Target, a tetratricopeptide repeat protein from Nocardioides: MTWPASASGGRVRHAAARVTSALLLCSIVGLGAGCSGDSGDEVDPKATQAAVQALVDRGASELATGDLDAATSTFDSVLELDAGNAVAHYNLGLIAQQSGSLDSAITHYDAALDSDGDYGPALYNKAILLEGDDLEGAVELYRETIDAQPAYAPAYMRLGFALDHLGRADEAQRYLERGVQLDPEMAEVAIPDYEPAES

Starting minibinder: MSEIEKRRKEIRRLLKYPLENFDEDPDDELEDFLEEAKDFLRYIFREGKADYESLEVMELFQKLKKKFEERMRRKGR

Folding the sequences together gives this model.
Amino acid sequence: MTWPASASGGRVRHAAARVTSALLLCSIVGLGAGCSGDSGDEVDPKATQAAVQALVDRGASELATGDLDAATSTFDSVLELDAGNAVAHYNLGLIAQQSGSLDSAITHYDAALDSDGDYGPALYNKAILLEGDDLEGAVELYRETIDAQPAYAPAYMRLGFALDHLGRADEAQRYLERGVQLDPEMAEVAIPDYEPAES
Amino acid sequence: MSEIEKRRKEIRRLLKYPLENFDEDPDDELEDFLEEAKDFLRYIFREGKADYESLEVMELFQKLKKKFEERMRRKGR
């Protein structure tokens, strides 16, 4: 699979899977009294989704250039249009985590998971935040991460290290071996420090 | 290993090399690489696929970008 950022052709495959559902829903709504582009008063779901996508792209660009204040404002604007937008909540969680606002990060990751319970990145990052204070909770989230992303080697390593620390060495070994099998560089990953933060 | 994971590791490795040998790389090659790294970071943030390991890549990118901008400022560009 080529990296999509540089390849225009990859976008066509993704669009084909979604067209049938959107067309069917639009047809049903079009027969209802509320769907009208003629008046200009009603919100067009496609126009709203396009605005959401444009704001998500802008926030991603601002985050990539390190402009965290602008990215925060932009992702907040996404949430004004789409309060359950999992990508916006996830990126706000990342920004909060990077700035040390860990309760805010968890709140945003939970909001992303409320919208998409299989959101692997949110599961994984939340699990990392729990390692110091709720290692058994982190183990459960690493299992959910693996269920969502079965080839994501870092989750196997984190799960294995956490299980070994909890005294479940045989189970830990199986996950650690799988992680290294998926990515040999995982053999060099350091074991996390599991000491809880003092409150 | 996913294509995102492979690309993250490659960009991480490439960011570390210019940080160690910064004065030897041509301006145009550094600028092209910085744009490529920025496009990757924008892609994973836009898709909501930046993981904890991607945070190191972002930090390395910002460090190299800052050094490059200082070099261009000294040249009056």

All structures and binding effects here are computed, and only experiments could confirm them.

## Mutant 1: E53->L

Q: Binder E53, in helix 3, hydrogen-bonds to target Y124. Is E53->L likely to hurt the interaction?

A: Yes, it is predicted to hurt badly. No reliable bound structure emerges, so the cause is uncertain, though leucine cannot make that hydrogen bond. The starting design remains the parent sequence.

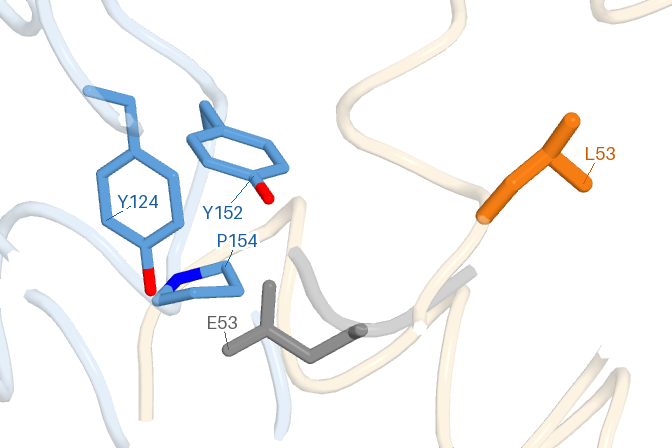
E53->L overlaid on the parent's pose near target Y124, Y152 and P154, with the old side chain gray, the new one orange and target residues blue. Throughout, dashed lines are the polar contacts of just the one model drawn; a bond that most other predictions lack is treated as absent in the text.

## Mutant 2: F45->I

Q: Binder F45, in helix 2, rests against target A60, L63, A64 and L94. If F45->I were made, would binding suffer?

A: No, predicted binding improves greatly. Isoleucine gives up target L94 but keeps the other contacts and a backbone hydrogen bond to target N91, while binder Q62 gains contact with target T65 and G66. A smaller hydrophobic side chain may fit this alanine-rich surface more comfortably. The mutation is carried forward.

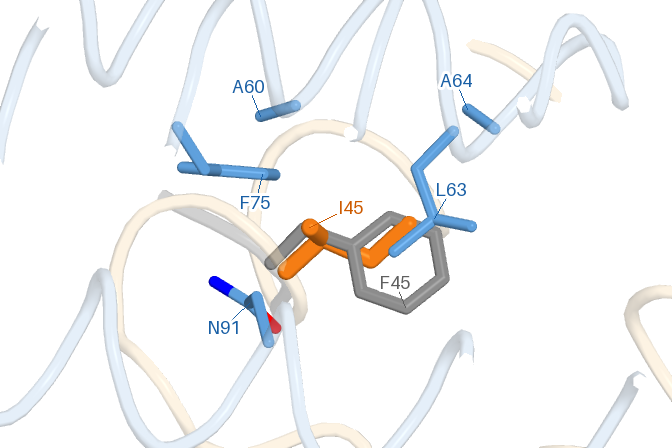
F45->I, with the old binder overlaid on the new pose, near target A60, L63, A64, F75 and N91.

## Mutant 3: D25->I

Q: Binder loop residue D25 only grazes target W3. What happens to binding with D25->I?

A: Predicted binding deteriorates sharply. The binder cannot be placed with confidence, leaving no contacts to explain why. The parent sequence stays.

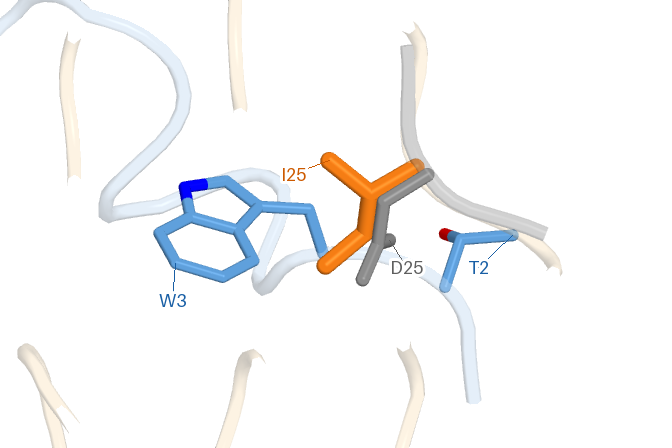
D25->I overlaid on the parent's pose beside target T2 and W3.

## Mutant 4: Y17->L

Q: Binder Y17, in helix 1, lies against target M1. In the model, does Y17->L tighten or loosen the complex?

A: It loosens the modelled complex. The binder shifts, L17 meets target R11 instead, and binder F33 and Q62 lose target W3 and G66, respectively. The aromatic ring may help hold the target's N-terminal segment in this arrangement. Y17 is retained.

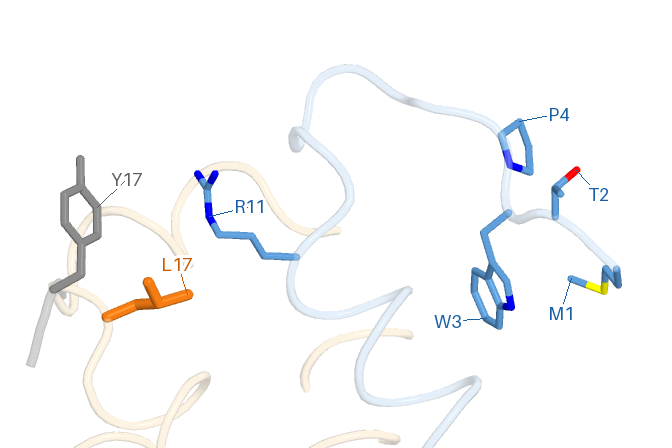
Y17->L with target M1, W3 and R11.

## Mutant 5: R42->A

Q: Binder R42, in helix 2, contacts target A60 and S61 and hydrogen-bonds to the latter. Is the R42->A version a better binder than the parent sequence?

A: No, they are predicted to be on par. Alanine only brushes target A60, S61 and A64. The binder moves and trades contacts, with its M58 reaching target L63 and its Q62 leaving target T65. The arginine seems dispensable, but the mutation is not adopted.

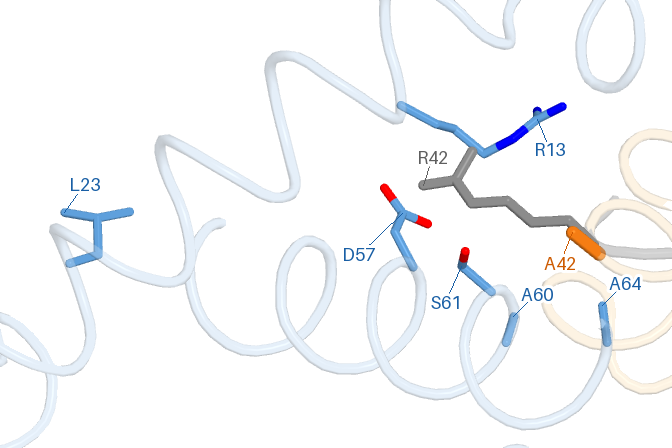
R42->A with target D57, A60, S61 and A64.

## Mutant 6: D32->I, E47->A, E53->Y

Q: In binder helix 2, D32 has no lasting contact and E47 skims target V87 and Y119. Binder E53 hydrogen-bonds to target Y124 and touches both it and P154. Are D32->I, E47->A and E53->Y together likely to hurt the interaction?

A: Yes, the predicted loss is large. In a shifted pose, I32 grazes target G10 and R13, A47 makes no steady contact, and Y53 keeps only target P154. Losing target Y124 may contribute, though the three effects cannot be separated. None is kept.

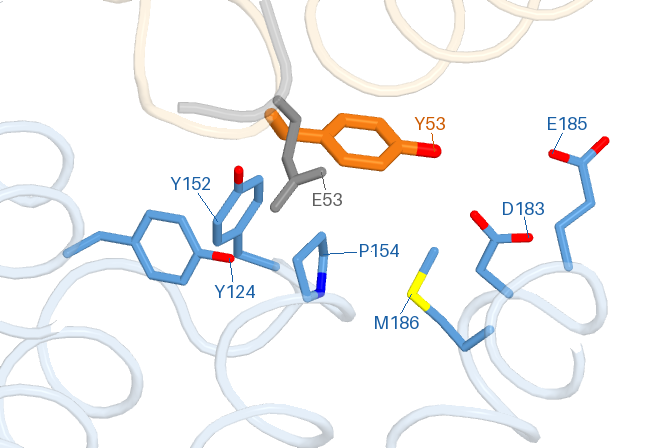
E53->Y with target Y124, Y152, P154 and D183.

## Mutant 7: E36->I

Q: Binder E36, in helix 2, has no consistent partner on the target. If E36->I were made, would binding suffer?

A: No, it is expected to hold roughly steady. The binder resettles, but isoleucine finds no partner either, which probably explains the indifference. The parent sequence stays.

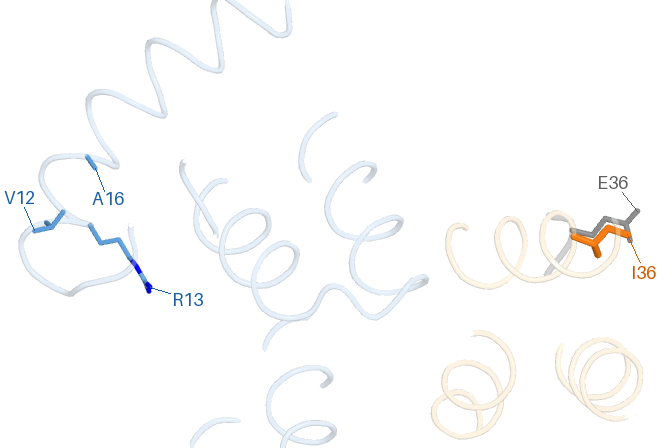
E36->I with target V12, R13 and A16.

## Mutant 8: E5->Y, E36->D, E53->G

Q: Binder E5, in helix 1, touches target Y152. Binder E36 is unengaged, and E53 contacts target Y124 and P154. What happens with E5->Y, E36->D and E53->G?

A: Predicted binding stays about level, in a shifted pose. G53 loses its contacts and D36 merely brushes target P4, but Y5 spreads over target Y152, P154 and D183, hydrogen-bonding to the last. Gains at binder position 5 may offset losses at 53 and elsewhere, although no mutant isolates this. The set is not carried forward.

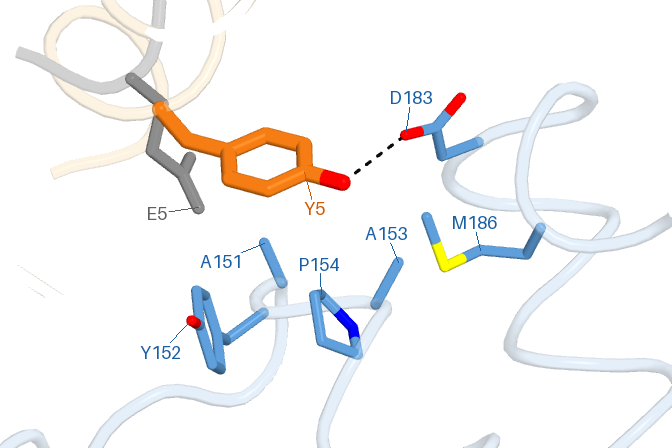
E5->Y with target Y152, P154 and D183.

## Mutant 9: D39->P

Q: Binder D39 sits within helix 2, without a stable target contact. Does D39->P tighten or loosen the modelled complex?

A: It loosens the modelled complex severely, and no dependable pose is found. Proline lacks the backbone NH that a helix uses for hydrogen bonding, so it probably distorts the helix carrying binder I45. D39 stays.

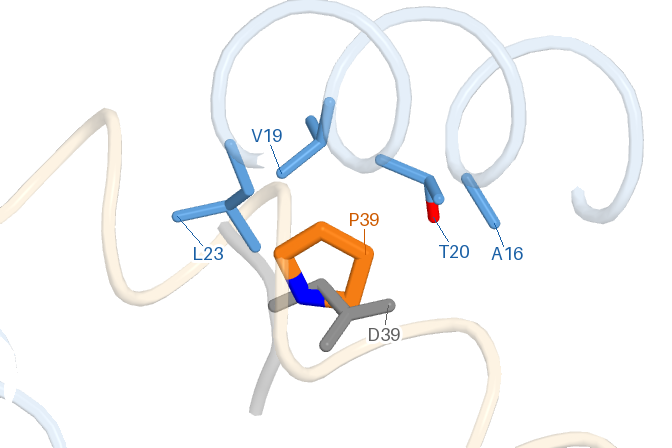
D39->P overlaid on the parent's pose near target A16, V19, T20 and L23.

## Mutant 10: Q62->W

Q: Binder Q62, in helix 3, leans on target T65 and G66. Is the Q62->W version a better binder than the parent sequence?

A: Yes, it is predicted to be better. Tryptophan keeps both contacts, reaches target L68 and Q98, and hydrogen-bonds to the backbone of target A64. Its broad ring and NH donor seem to suit this partly hydrophobic patch, even though the binder shifts and its Y17 and F33 release target M1 and W3. This mutant becomes the parent sequence.

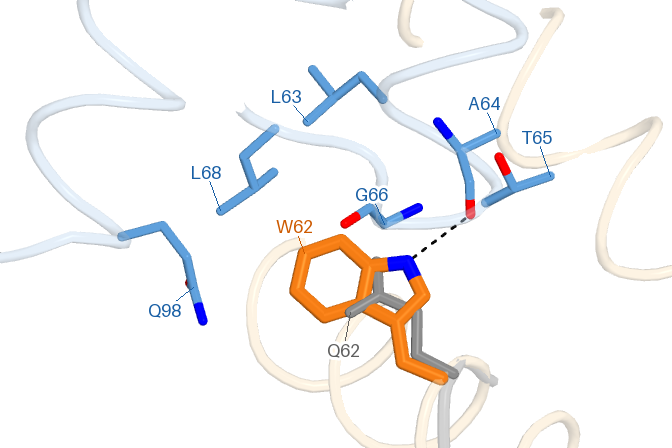
Q62->W with target A64, T65, G66, L68 and Q98.

## Mutant 11: W62->H

Q: Binder W62 covers target T65, G66, L68 and Q98 and hydrogen-bonds to target A64. Is W62->H likely to hurt the interaction?

A: Yes, predicted binding weakens. The pose adjusts, and histidine hydrogen-bonds to the target backbone at A64 and G66 and still touches T65 and G66, but misses L68 and Q98. Surface coverage appears to matter more here than an added hydrogen bond. W62 is retained.

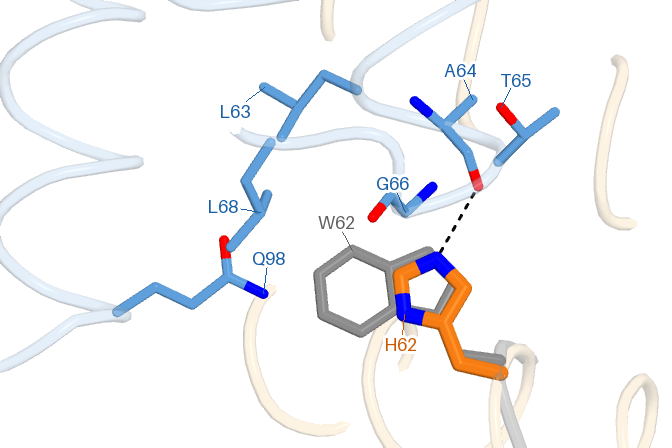
W62->H with target A64, T65, G66, L68 and Q98.

## Mutant 12: R46->I, Y52->M, E53->Y

Q: Binder R46, in helix 2, forms a salt bridge with target D57. In binder helix 3, Y52 contacts target Y124, N125 and I128, and E53 contacts target Y124 and P154. Would binding suffer with R46->I, Y52->M and E53->Y?

A: Yes, it is predicted to suffer. The binder moves, I46 touches target D57 and A60 without a salt bridge, M52 switches to target Q97, and Y53 keeps only target P154. Losing the charge pair or the hold on target Y124 could be responsible, but no single mutation can be blamed. The parent sequence stays.

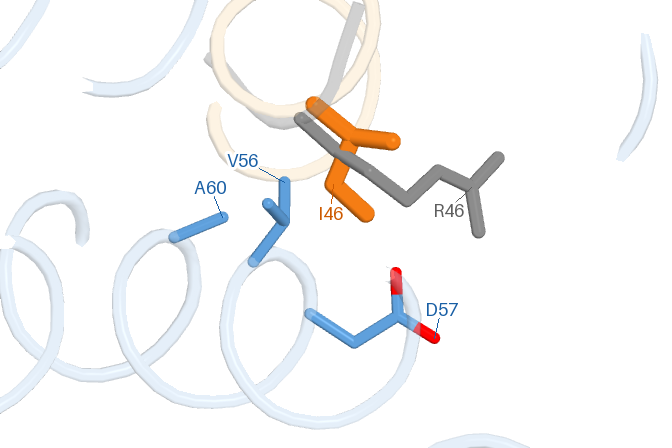
R46->I, with the old binder overlaid on the new pose, near target V56, D57 and A60.

## Mutant 13: A50->L

Q: Binder A50, in the loop between helices 2 and 3, makes a backbone hydrogen bond to target Y90. What happens to binding with A50->L?

A: Predicted binding deteriorates greatly. Leucine keeps that bond and touches target L94, but the binder shifts: its L55 loses target L94 and Q97, and its W62 loses target Q98. The extra bulk probably displaces helix 3, and a new salt bridge from binder R12 to target E185 does not compensate. A50 stays.

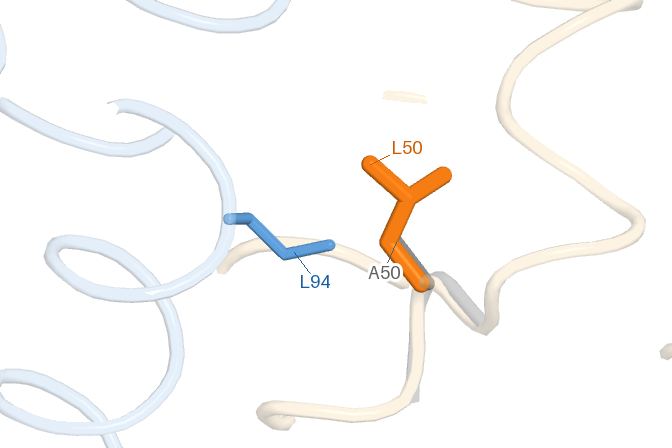
A50->L, with the old binder overlaid on the new pose, beside target L94.

## Mutant 14: P18->A, D25->I, R42->V

Q: Binder P18, in helix 1, and D25 have no persistent contacts, while binder R42 touches target A60 and S61. Do P18->A, D25->I and R42->V tighten or loosen the modelled complex?

A: They tighten it in the model. V42 keeps target A60 and S61, and binder A18, I25, Y17 and F33 now gather around target W3. Burying that tryptophan is a plausible benefit, and removing proline may steady helix 1, but the credit belongs to the set. D25->I alone fares very poorly in an earlier parent sequence, so its effect apparently depends on context. All three are carried forward.

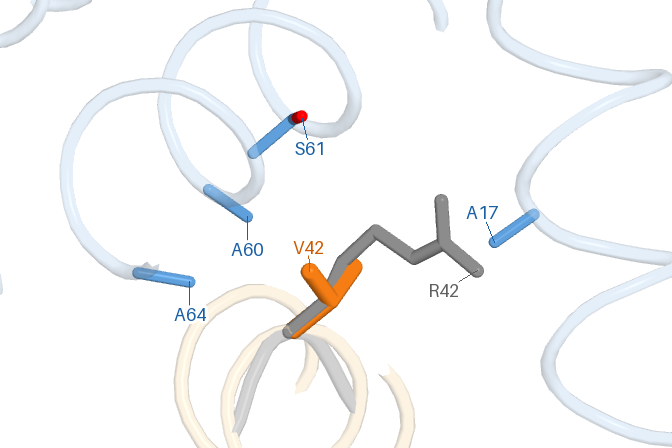
R42->V, with the old binder overlaid on the new pose, near target A17, A60, S61 and A64.

## Mutant 15: Y52->F

Q: Binder Y52 lies against target Y124 and I128, with a backbone hydrogen bond to target N125. Is the Y52->F version a better binder than the parent sequence?

A: No, the predictions put them on par. Phenylalanine preserves all these contacts, suggesting that the hydroxyl adds little. The parent sequence stays.

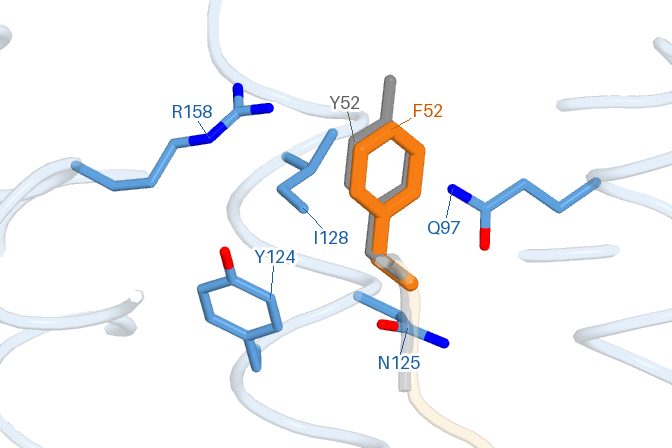
Y52->F with target Y124, N125 and I128.

## What the predictions favor

The best design overall is mutant 14, which carries P18->A, D25->I, R42->V, F45->I and Q62->W and is predicted to bind far better than the start.

Its sequence: MSEIEKRRKEIRRLLKYALENFDEIPDDELEDFLEEAKDFLVYIIREGKADYESLEVMELFWKLKKKFEERMRRKGR

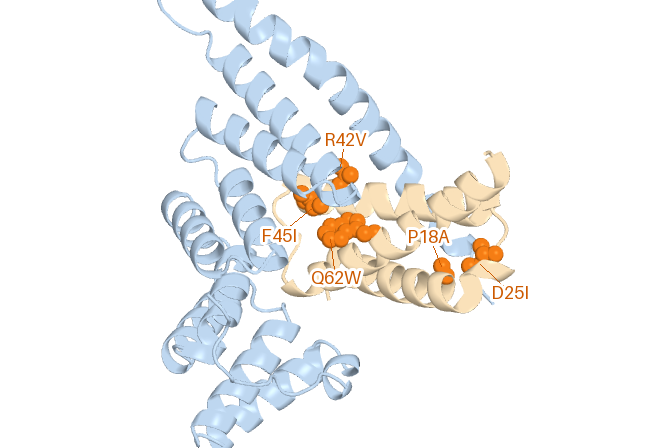
The final complex, with the target pale blue, the binder pale orange and side chains that differ from the start as orange spheres.

The predictions most clearly favor a compact hydrophobic isoleucine at binder position 45, against target A60, L63 and A64, and a broad tryptophan at binder position 62, reaching target L68 and Q98. They also favor a nonpolar cluster of binder Y17, A18, I25 and F33 around target W3, though that evidence comes from combined mutations.

On the binder, position 52 accepts either tyrosine or phenylalanine, while 36 and 42 tolerate the substitutions tried. Binder E53 is best left hydrogen-bonded to target Y124, unless other changes make up for its loss. The predictions argue against bulk at binder position 50, proline within helix 2, leucine at 17, and isoleucine at 25 introduced on its own.